Researcher: The target is Tryptophan decarboxylase 2-like from Branchiostoma floridae, possibly just one domain of it, with this sequence: MWLPLKMFGVGVFREALKEKLLLARYFHGKLKETGQFELPLEPELSVVLFRATAPPGVNINNFNQQLLDGLNSDGKIFMTPAVLSDQFYLRVCVLCFKAHIDHIDLCFSLIQDKRLYLWESLRSDA

The starting design is a nanobody, numbered sequentially along its chain: QVQLVESGGGSVQAGGSLRLSCAASGSTSNIIILGWFRQAPGKEREGVAALNVRKGTLYYANSVKGRFTVSLDNAKNTVYLQMNSLKPEDTALYYCAAEAPIKATGRHRLYPMYWGQGTQVTVSA

The predicted pose of the binder on its target:
């Protein structure tokens, strides 16, 4: 790779990575500001881990499994599980999106809507 | 915005009772969920009891069913937690929580959950 292409390619590559890291921090911040999620780690590698607060009497791991499955089956976004110390988290990798701030905001909106739907769909025992 | 102030915490012996209160103020007309969570030292926060205001659905942790009762006084915008037959395992910082949607600009909705500062409950053997 000759010097002019390498110089321009390196700069564009660095700015693209910086953008993705900033988007991960943006997404993490939006989740944190709602007060609805537990976030065990600060984003360092374009990855955001979180889990939703579950209703009383609902197992939080099962609740977040249903949240993950519901979001993935809707087919608009894709997330993977992560288990830390027997705690189930949802994992979002910003590098795996064609990530733009609009896509991050859509992801955030879908997560909140599904979480509220699950809260409202659960029944208490009689 | 919603502001939550808990009260009624304290120390009791096992088998005793306490009643926690949480006064909600601010933009309270759209509250969907009101409830109580607790966190013991070195433990994760867990849900204790909650009420879906619009549907009337009640939620209780299995560990508190039959001992704790959540209720709402709409006139005072106050949610209560009546805690009977208290056990040392109930020792925790108890938080009031409320979820109320707000309209966001554009195409996104926000569903903030507001938290109080907590009131300590200590149950001695």
């Amino acid at each position: 790779m000759w010097l002019p292409l390498k110089m321009f390619g390196v700069g564009v590559f660095r700015e693209a990575l910086k953008e993705k890291l900033l988007l991960a921090r943006y997404f993490h911040g939006k989740l944190k500001e709602t007060g609805q999620f537990e976030l065990p780690l600060e984003p360092e590698l374009s990855v955001v881990l979180f889990r939703a607060t579950a209703p009383p009497g609902v197992n939080i791991n099962n609740f977040n499994q249903q949240l993950l499955d519901g979001l993935n089956s809707d087919g608009k976004i894709f997330m993977t599980p992560a288990v830390l110390s027997d705690q189930f988290y949802l994992r979002v990798c910003v590098l795996c999106f064609k990530a733009h701030i609009d896509h991050i905001d859509l992801c955030f909106s879908l997560i909140q809507d599904k979480r509220l739907y699950l809260w409202e769909s659960l029944r208490s025992d009689a | 915005q919603v502001q939550l102030v808990e009260s009624g915490g304290g120390s009791v012996q096992a088998g005793g009772s306490l009643r926690l209160s949480c006064a909600a103020s601010g933009s309270t007309s759209n509250i969907i969920i009101l409830g109580w969570f607790r966190q013991a030292p070195g433990k994760e926060r867990e849900g204790v009891a909650a009420l879906n205001v619009r549907k009337g659905t009640l939620y209780y942790a299995n560990s508190v069913k039959g001992r704790f009762t959540v209720s709402l006084d709409n006139a005072k915008n106050t949610v209560y937690l009546q805690m009977n037959s208290l056990k040392p395992e109930d020792t925790a910082l108890y938080y009031c929580a409320a979820e109320a949607p707000i309209k966001a600009t554009g195409r996104h909705r926000l569903y903030p959950m507001y938290w109080g500062q907590g009131t300590q409950v200590t149950v001695s053997a």

How does it sit?

Modeller: Every structure and outcome here is computed, and none is measured. The nanobody lies against a helical stretch of the target and the neighbouring loops. In CDR1, I32 and I33 touch the target's L116 and W119. In CDR2, A50 and Y59 rest on the target's P56, and K55 on its E120. CDR3 forms a salt bridge from E99 to the target's R115, sets L110 against its F108, and hydrogen-bonds through Y111 and M113. The framework joins in, with F37 on the target's T53 and E44 paired with its R51.

Researcher: What does T57I do in CDR2?

Modeller: The original threonine only grazes the target's S124. The mutant is expected to be a much stronger binder and becomes the best design so far. Isoleucine lies against the target's E120 and R123, and the binder's Y59 gains packing on the target's W119. Charged side chains have hydrocarbon stems, and a longer, nonpolar residue probably covers them better.

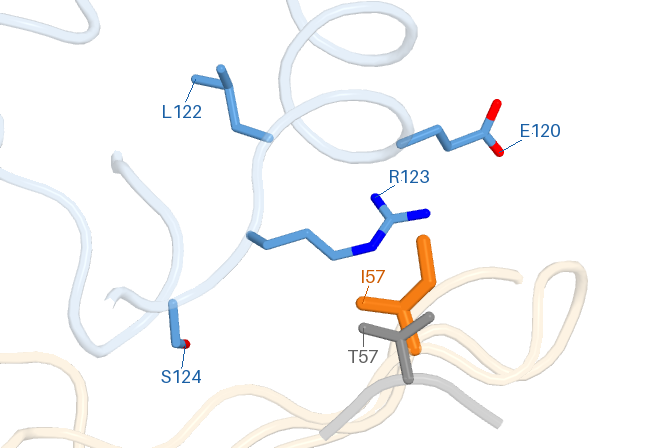
T57I beside the target's E120, L122, R123 and S124, with the old side chain gray, the new one orange and target residues blue. Throughout, dashed lines are the polar contacts of just the one model drawn; a bond that most other predictions lack is treated as absent in the text.

Researcher: With I57 in place, what about E99D in CDR3?

Modeller: E99 pairs with the target's R115. With aspartate, the design underperforms in silico. The salt bridge survives and a hydrogen bond to the target's Q36 appears, but the binder's R109 loses its backbone hydrogen bond to the target's Q112. The shorter acid may shift the loop to reach its partner.

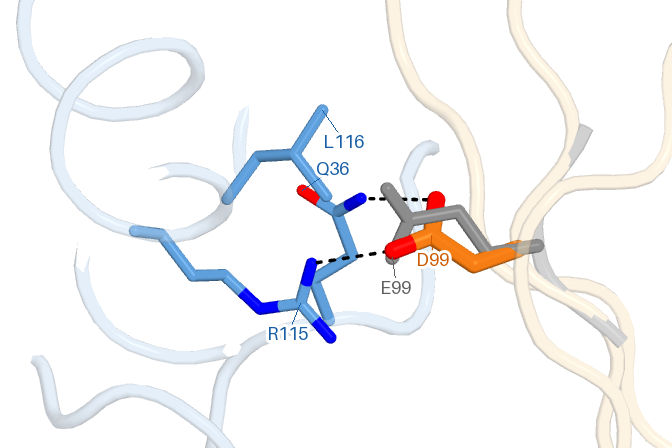
E99D with the target's Q36, R115 and L116.

Researcher: And Y59W?

Modeller: Y59 nestles against the target's P55, P56 and W119, and hydrogen-bonds to the W119 backbone. By the model, the mutant is far less likely to bind. It has no reliable placement on the target, so there are no new contacts to read. Tryptophan is bulkier and lacks the hydroxyl, which suggests that being aromatic is not enough here.

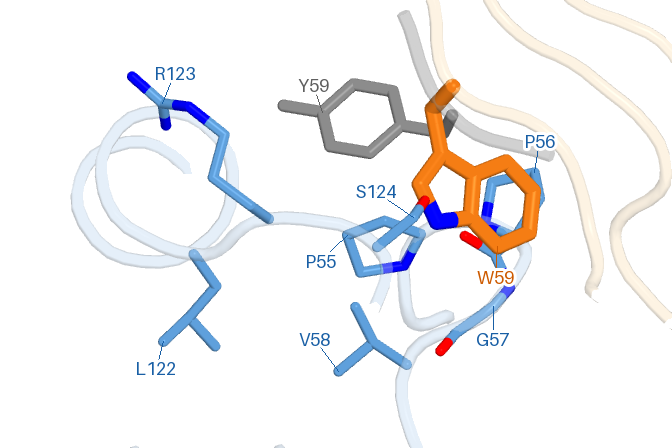
Y59W laid onto the earlier design's pose, with the target's P55, P56, G57, V58, L122, R123 and S124.

Researcher: How does I57V compare with the best design so far?

Modeller: I57 spans the target's E120 and R123. Valine is expected to make a much weaker binder. It touches only R123, and the binder's Y59 loses its packing on the target's W119. Valine is about the size of the original threonine, so reach seems to matter as well as nonpolar character.

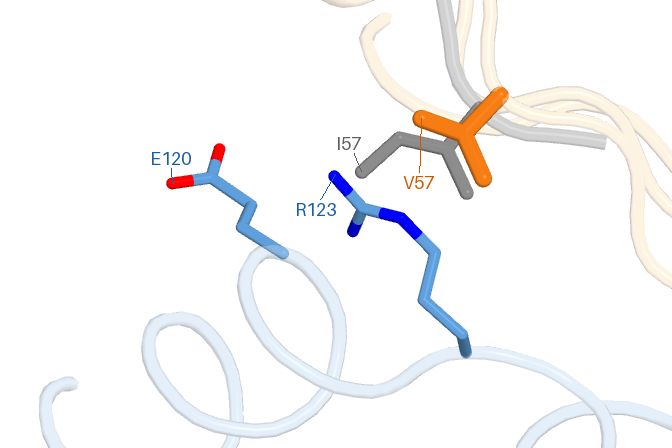
I57V with the target's E120 and R123.

Researcher: What happens with Y59E?

Modeller: This replaces the ring lying on the target's P55, P56 and W119, and the mutant is less likely to bind, by the model. Glutamate leaves those residues and the backbone hydrogen bond behind, resting on the target's R123 without a salt bridge. The binder's I57 also slips off the target's E120. Prolines stack well with aromatic rings, and a flexible acid probably cannot supply that surface.

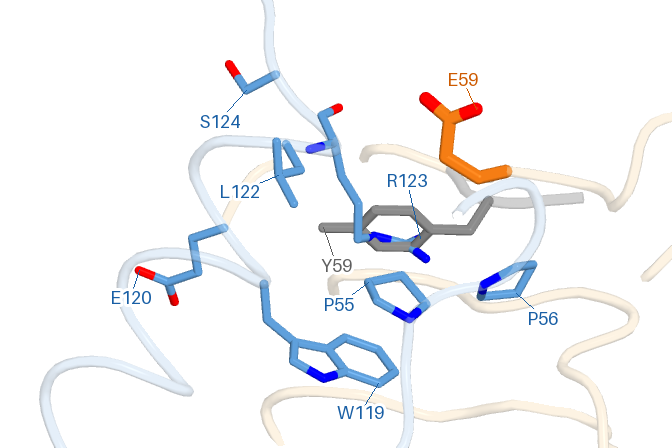
Y59E with the target's P55, P56, W119, E120, L122, R123 and S124.

Researcher: What about I57M?

Modeller: Isoleucine covers the target's E120 and R123, and the swap makes no real difference in silico, so I57 stays. Methionine touches the same residues. Branching appears unnecessary when the side chain is nonpolar and long enough.

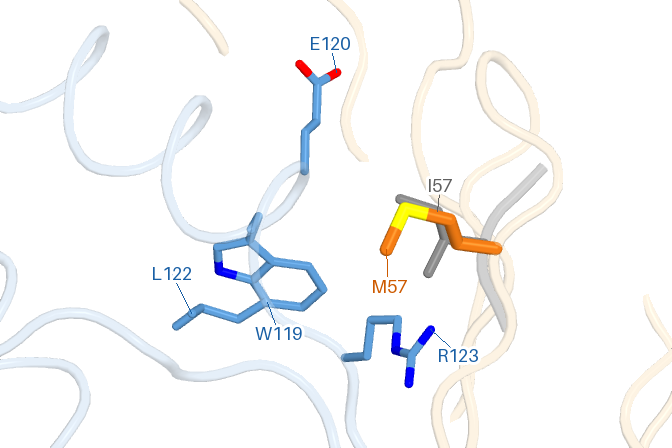
I57M with the target's W119, E120, L122 and R123.

Researcher: Moving to CDR1, how does I33F fare?

Modeller: I33 sits on the target's W119. A weaker binder is expected with phenylalanine. The ring spreads across the target's L116, W119 and E120, but the binder's I57 loses contact with E120 and its Y59 stops packing on W119. The added bulk may crowd CDR2 away from the helix, trading established contacts for new ones.

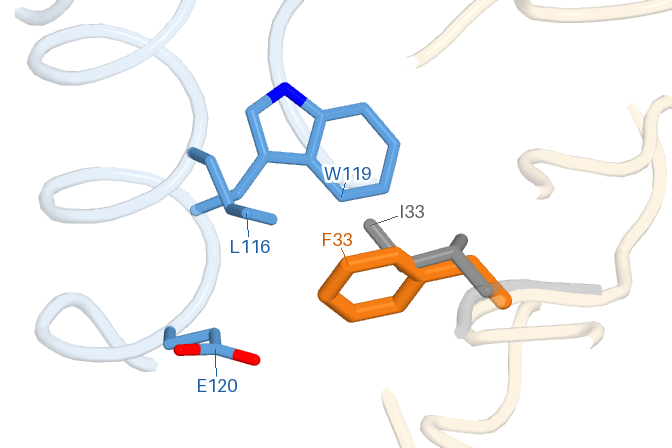
I33F with the target's L116, W119 and E120.

Researcher: And K55F?

Modeller: K55, in CDR2, leans on the target's E120. The mutant underperforms badly in silico, and the model finds no dependable binding arrangement. A flexible, positive side chain plausibly suits this acidic spot better than a rigid ring, though this mutation cannot separate charge from shape.

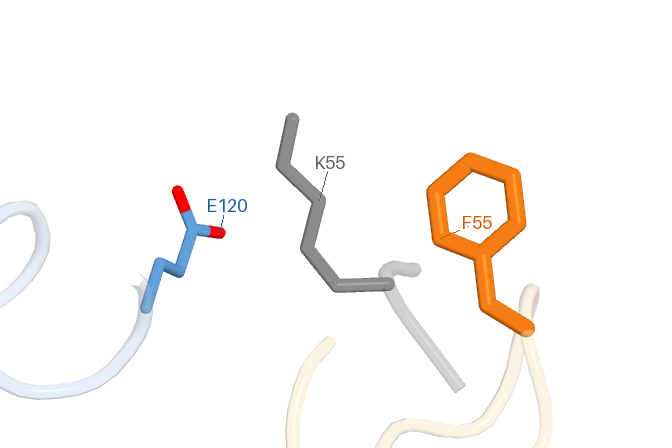
K55F laid onto the earlier design's pose, with the target's E120.

Researcher: What does I57R do?

Modeller: It puts a charge where isoleucine touches the target's E120 and R123. By the model, that design is less likely to bind. Arginine hydrogen-bonds to the E120 backbone but comes close to the positive R123, while the binder's Y59 trades packing on the target's W119 for contacts with its L122 and R123. Repulsion probably outweighs the benefit of length.

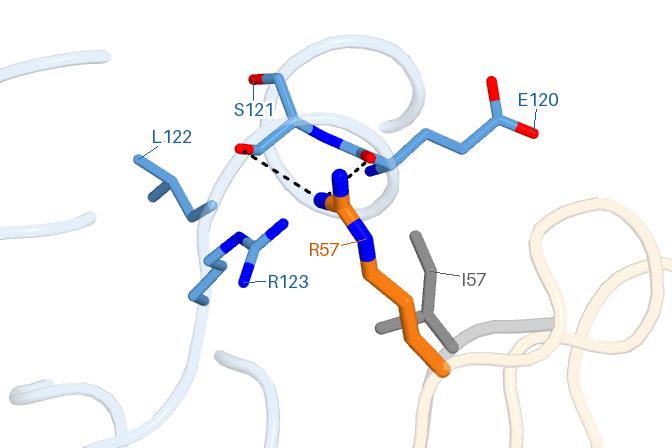
I57R with the target's E120, S121, L122 and R123.

Researcher: How about R54H, also in CDR2?

Modeller: In the best design so far, R54 forms a salt bridge with the target's E120. The mutant is expected to bind much more weakly. Histidine, shorter and mostly neutral, keeps no lasting contact with the target. The binder's K55 picks up a salt bridge to E120, but that apparently cannot replace what arginine provides.

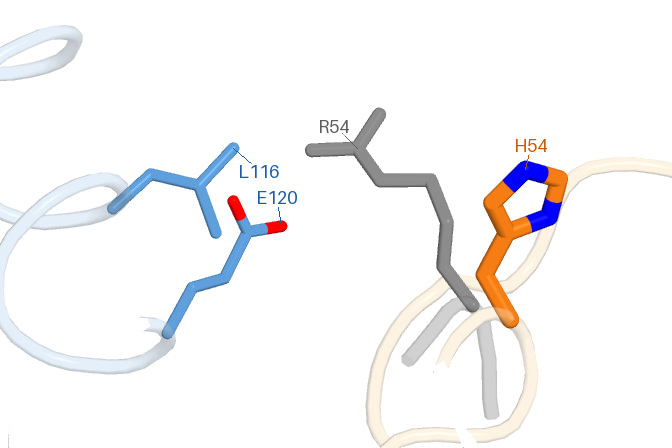
R54H with the target's L116 and E120.

Researcher: What comes of I33V?

Modeller: This trims the side chain resting on the target's W119. Binding is about as likely as before, by the model, and I33 is retained. Valine still reaches W119, so a compact aliphatic residue seems sufficient. Elsewhere, the binder's K55 gains a salt bridge and its Y111 loses a hydrogen bond, with no evident net effect.

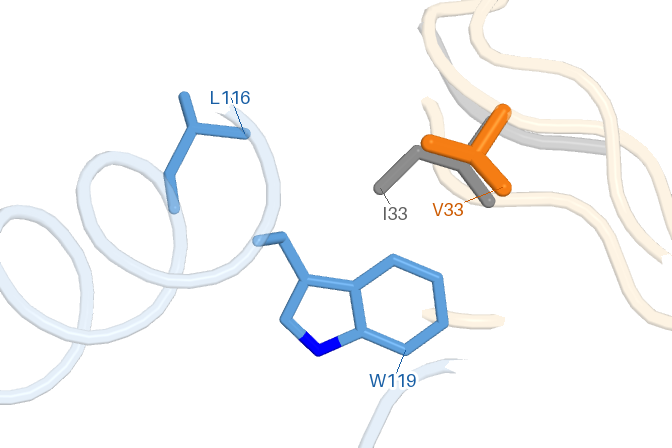
I33V with the target's L116 and W119.

Researcher: And I33D?

Modeller: Here an acid replaces the isoleucine on the target's W119. In silico, it underperforms by a wide margin, with no trustworthy pose. Burying a carboxylate against a largely nonpolar patch would cost it its surrounding water, which is a likely cause.

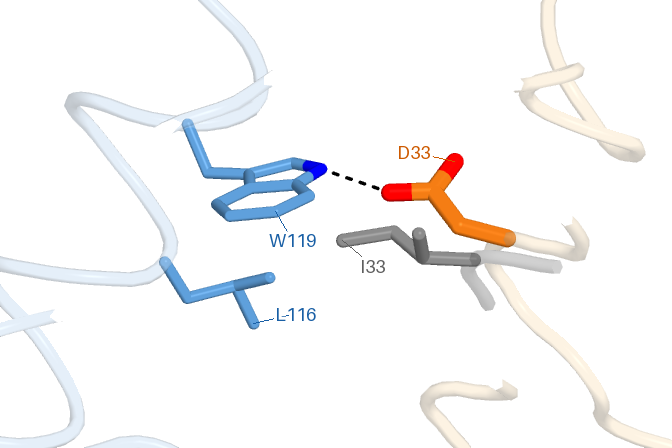
I33D with the target's L116 and W119.

Researcher: What about P112K in CDR3?

Modeller: P112 touches the target's T34. The mutant is far more likely to bind, by the model, and takes over as the best design so far. Lysine still rests on T34, and the binder's M113 now packs against the target's G35 and W119. Meanwhile, the binder's R109 and Y111 give up some contacts with the target's Q112 and D113. Removing proline's backbone constraint may let the loop settle differently, but the contacts do not clearly explain so large a gain.

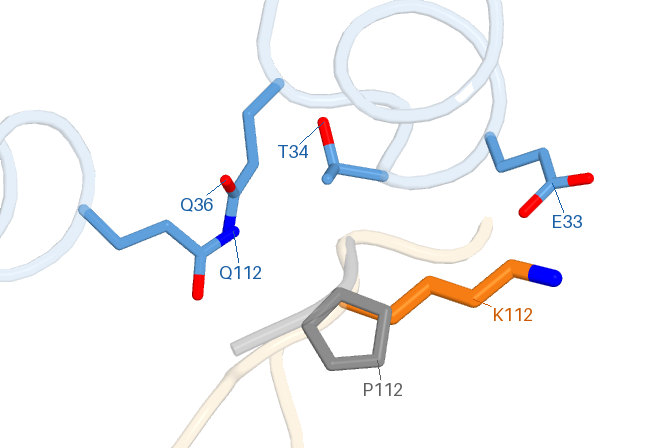
P112K with the target's E33, T34, Q36 and Q112.

Researcher: With both I57 and K112 in place, how does I57L do?

Modeller: I57 still lies across the target's E120 and R123. Leucine leaves the expected binding strength essentially unchanged, so isoleucine stays. The new side chain touches only E120. Since valine keeps only R123 and does poorly in silico, nonpolar packing on E120 looks like the more important contact.

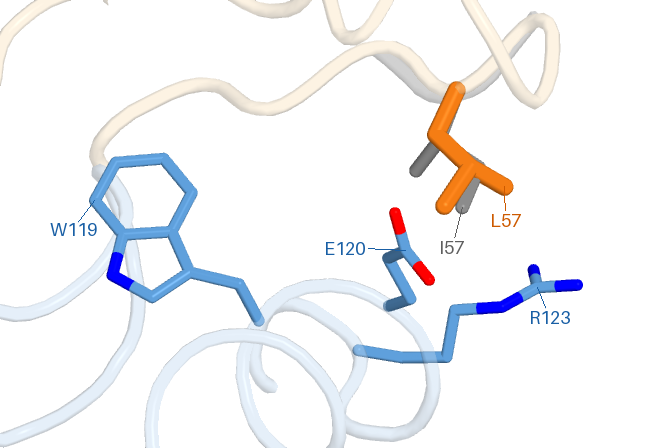
I57L with the target's W119, E120 and R123.

Researcher: And H108N in CDR3?

Modeller: H108 rests against the target's S109. The mutant performs on a par with the best design so far in silico, and histidine is kept. Asparagine preserves the packing and adds a hydrogen bond to S109. That bond may gain little because water can satisfy these polar groups just as well.

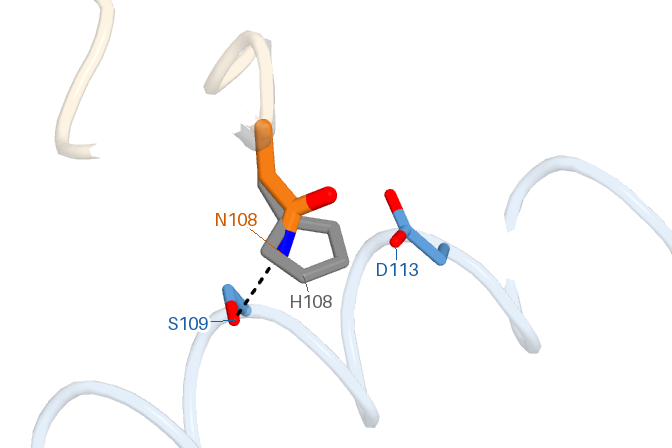
H108N with the target's S109 and D113.

Researcher: Which design comes out best overall?

Modeller: The one carrying T57I and P112K. It is expected to be a much stronger binder than the starting design, and the model is confident in its interface. Its sequence is: QVQLVESGGGSVQAGGSLRLSCAASGSTSNIIILGWFRQAPGKEREGVAALNVRKGILYYANSVKGRFTVSLDNAKNTVYLQMNSLKPEDTALYYCAAEAPIKATGRHRLYKMYWGQGTQVTVSA

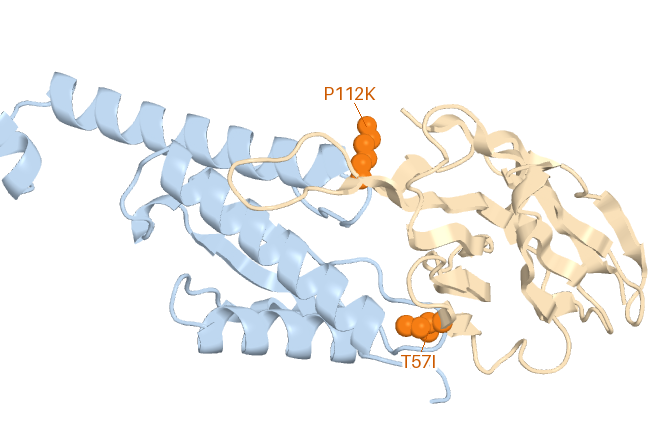
The whole final complex, with the target pale blue, the binder pale orange and the side chains that differ from the start as orange spheres.

Researcher: What does this target want from a binder?

Modeller: The predictions favor a close fit around the target's W119 and E120. Binder position 33 suits a compact aliphatic residue, isoleucine or valine, against W119. Position 59 prefers tyrosine, with its ring on the target's P55 and P56 and a hydrogen bond to the W119 backbone. Position 57 suits a nonpolar side chain that reaches E120: isoleucine, methionine or leucine. The binder's R54 and K55 are best kept beside that same glutamate.

In CDR3, the predictions favor glutamate at 99 opposite the target's R115 and lysine over proline at 112, while 108 accepts histidine or asparagine. They argue against an acid or a phenyl ring at 33, a short or positive residue at 57, tryptophan or glutamate at 59, and shortening the acid at 99. An added contact is no assurance of better predicted binding, especially when it displaces the packing around W119 and E120.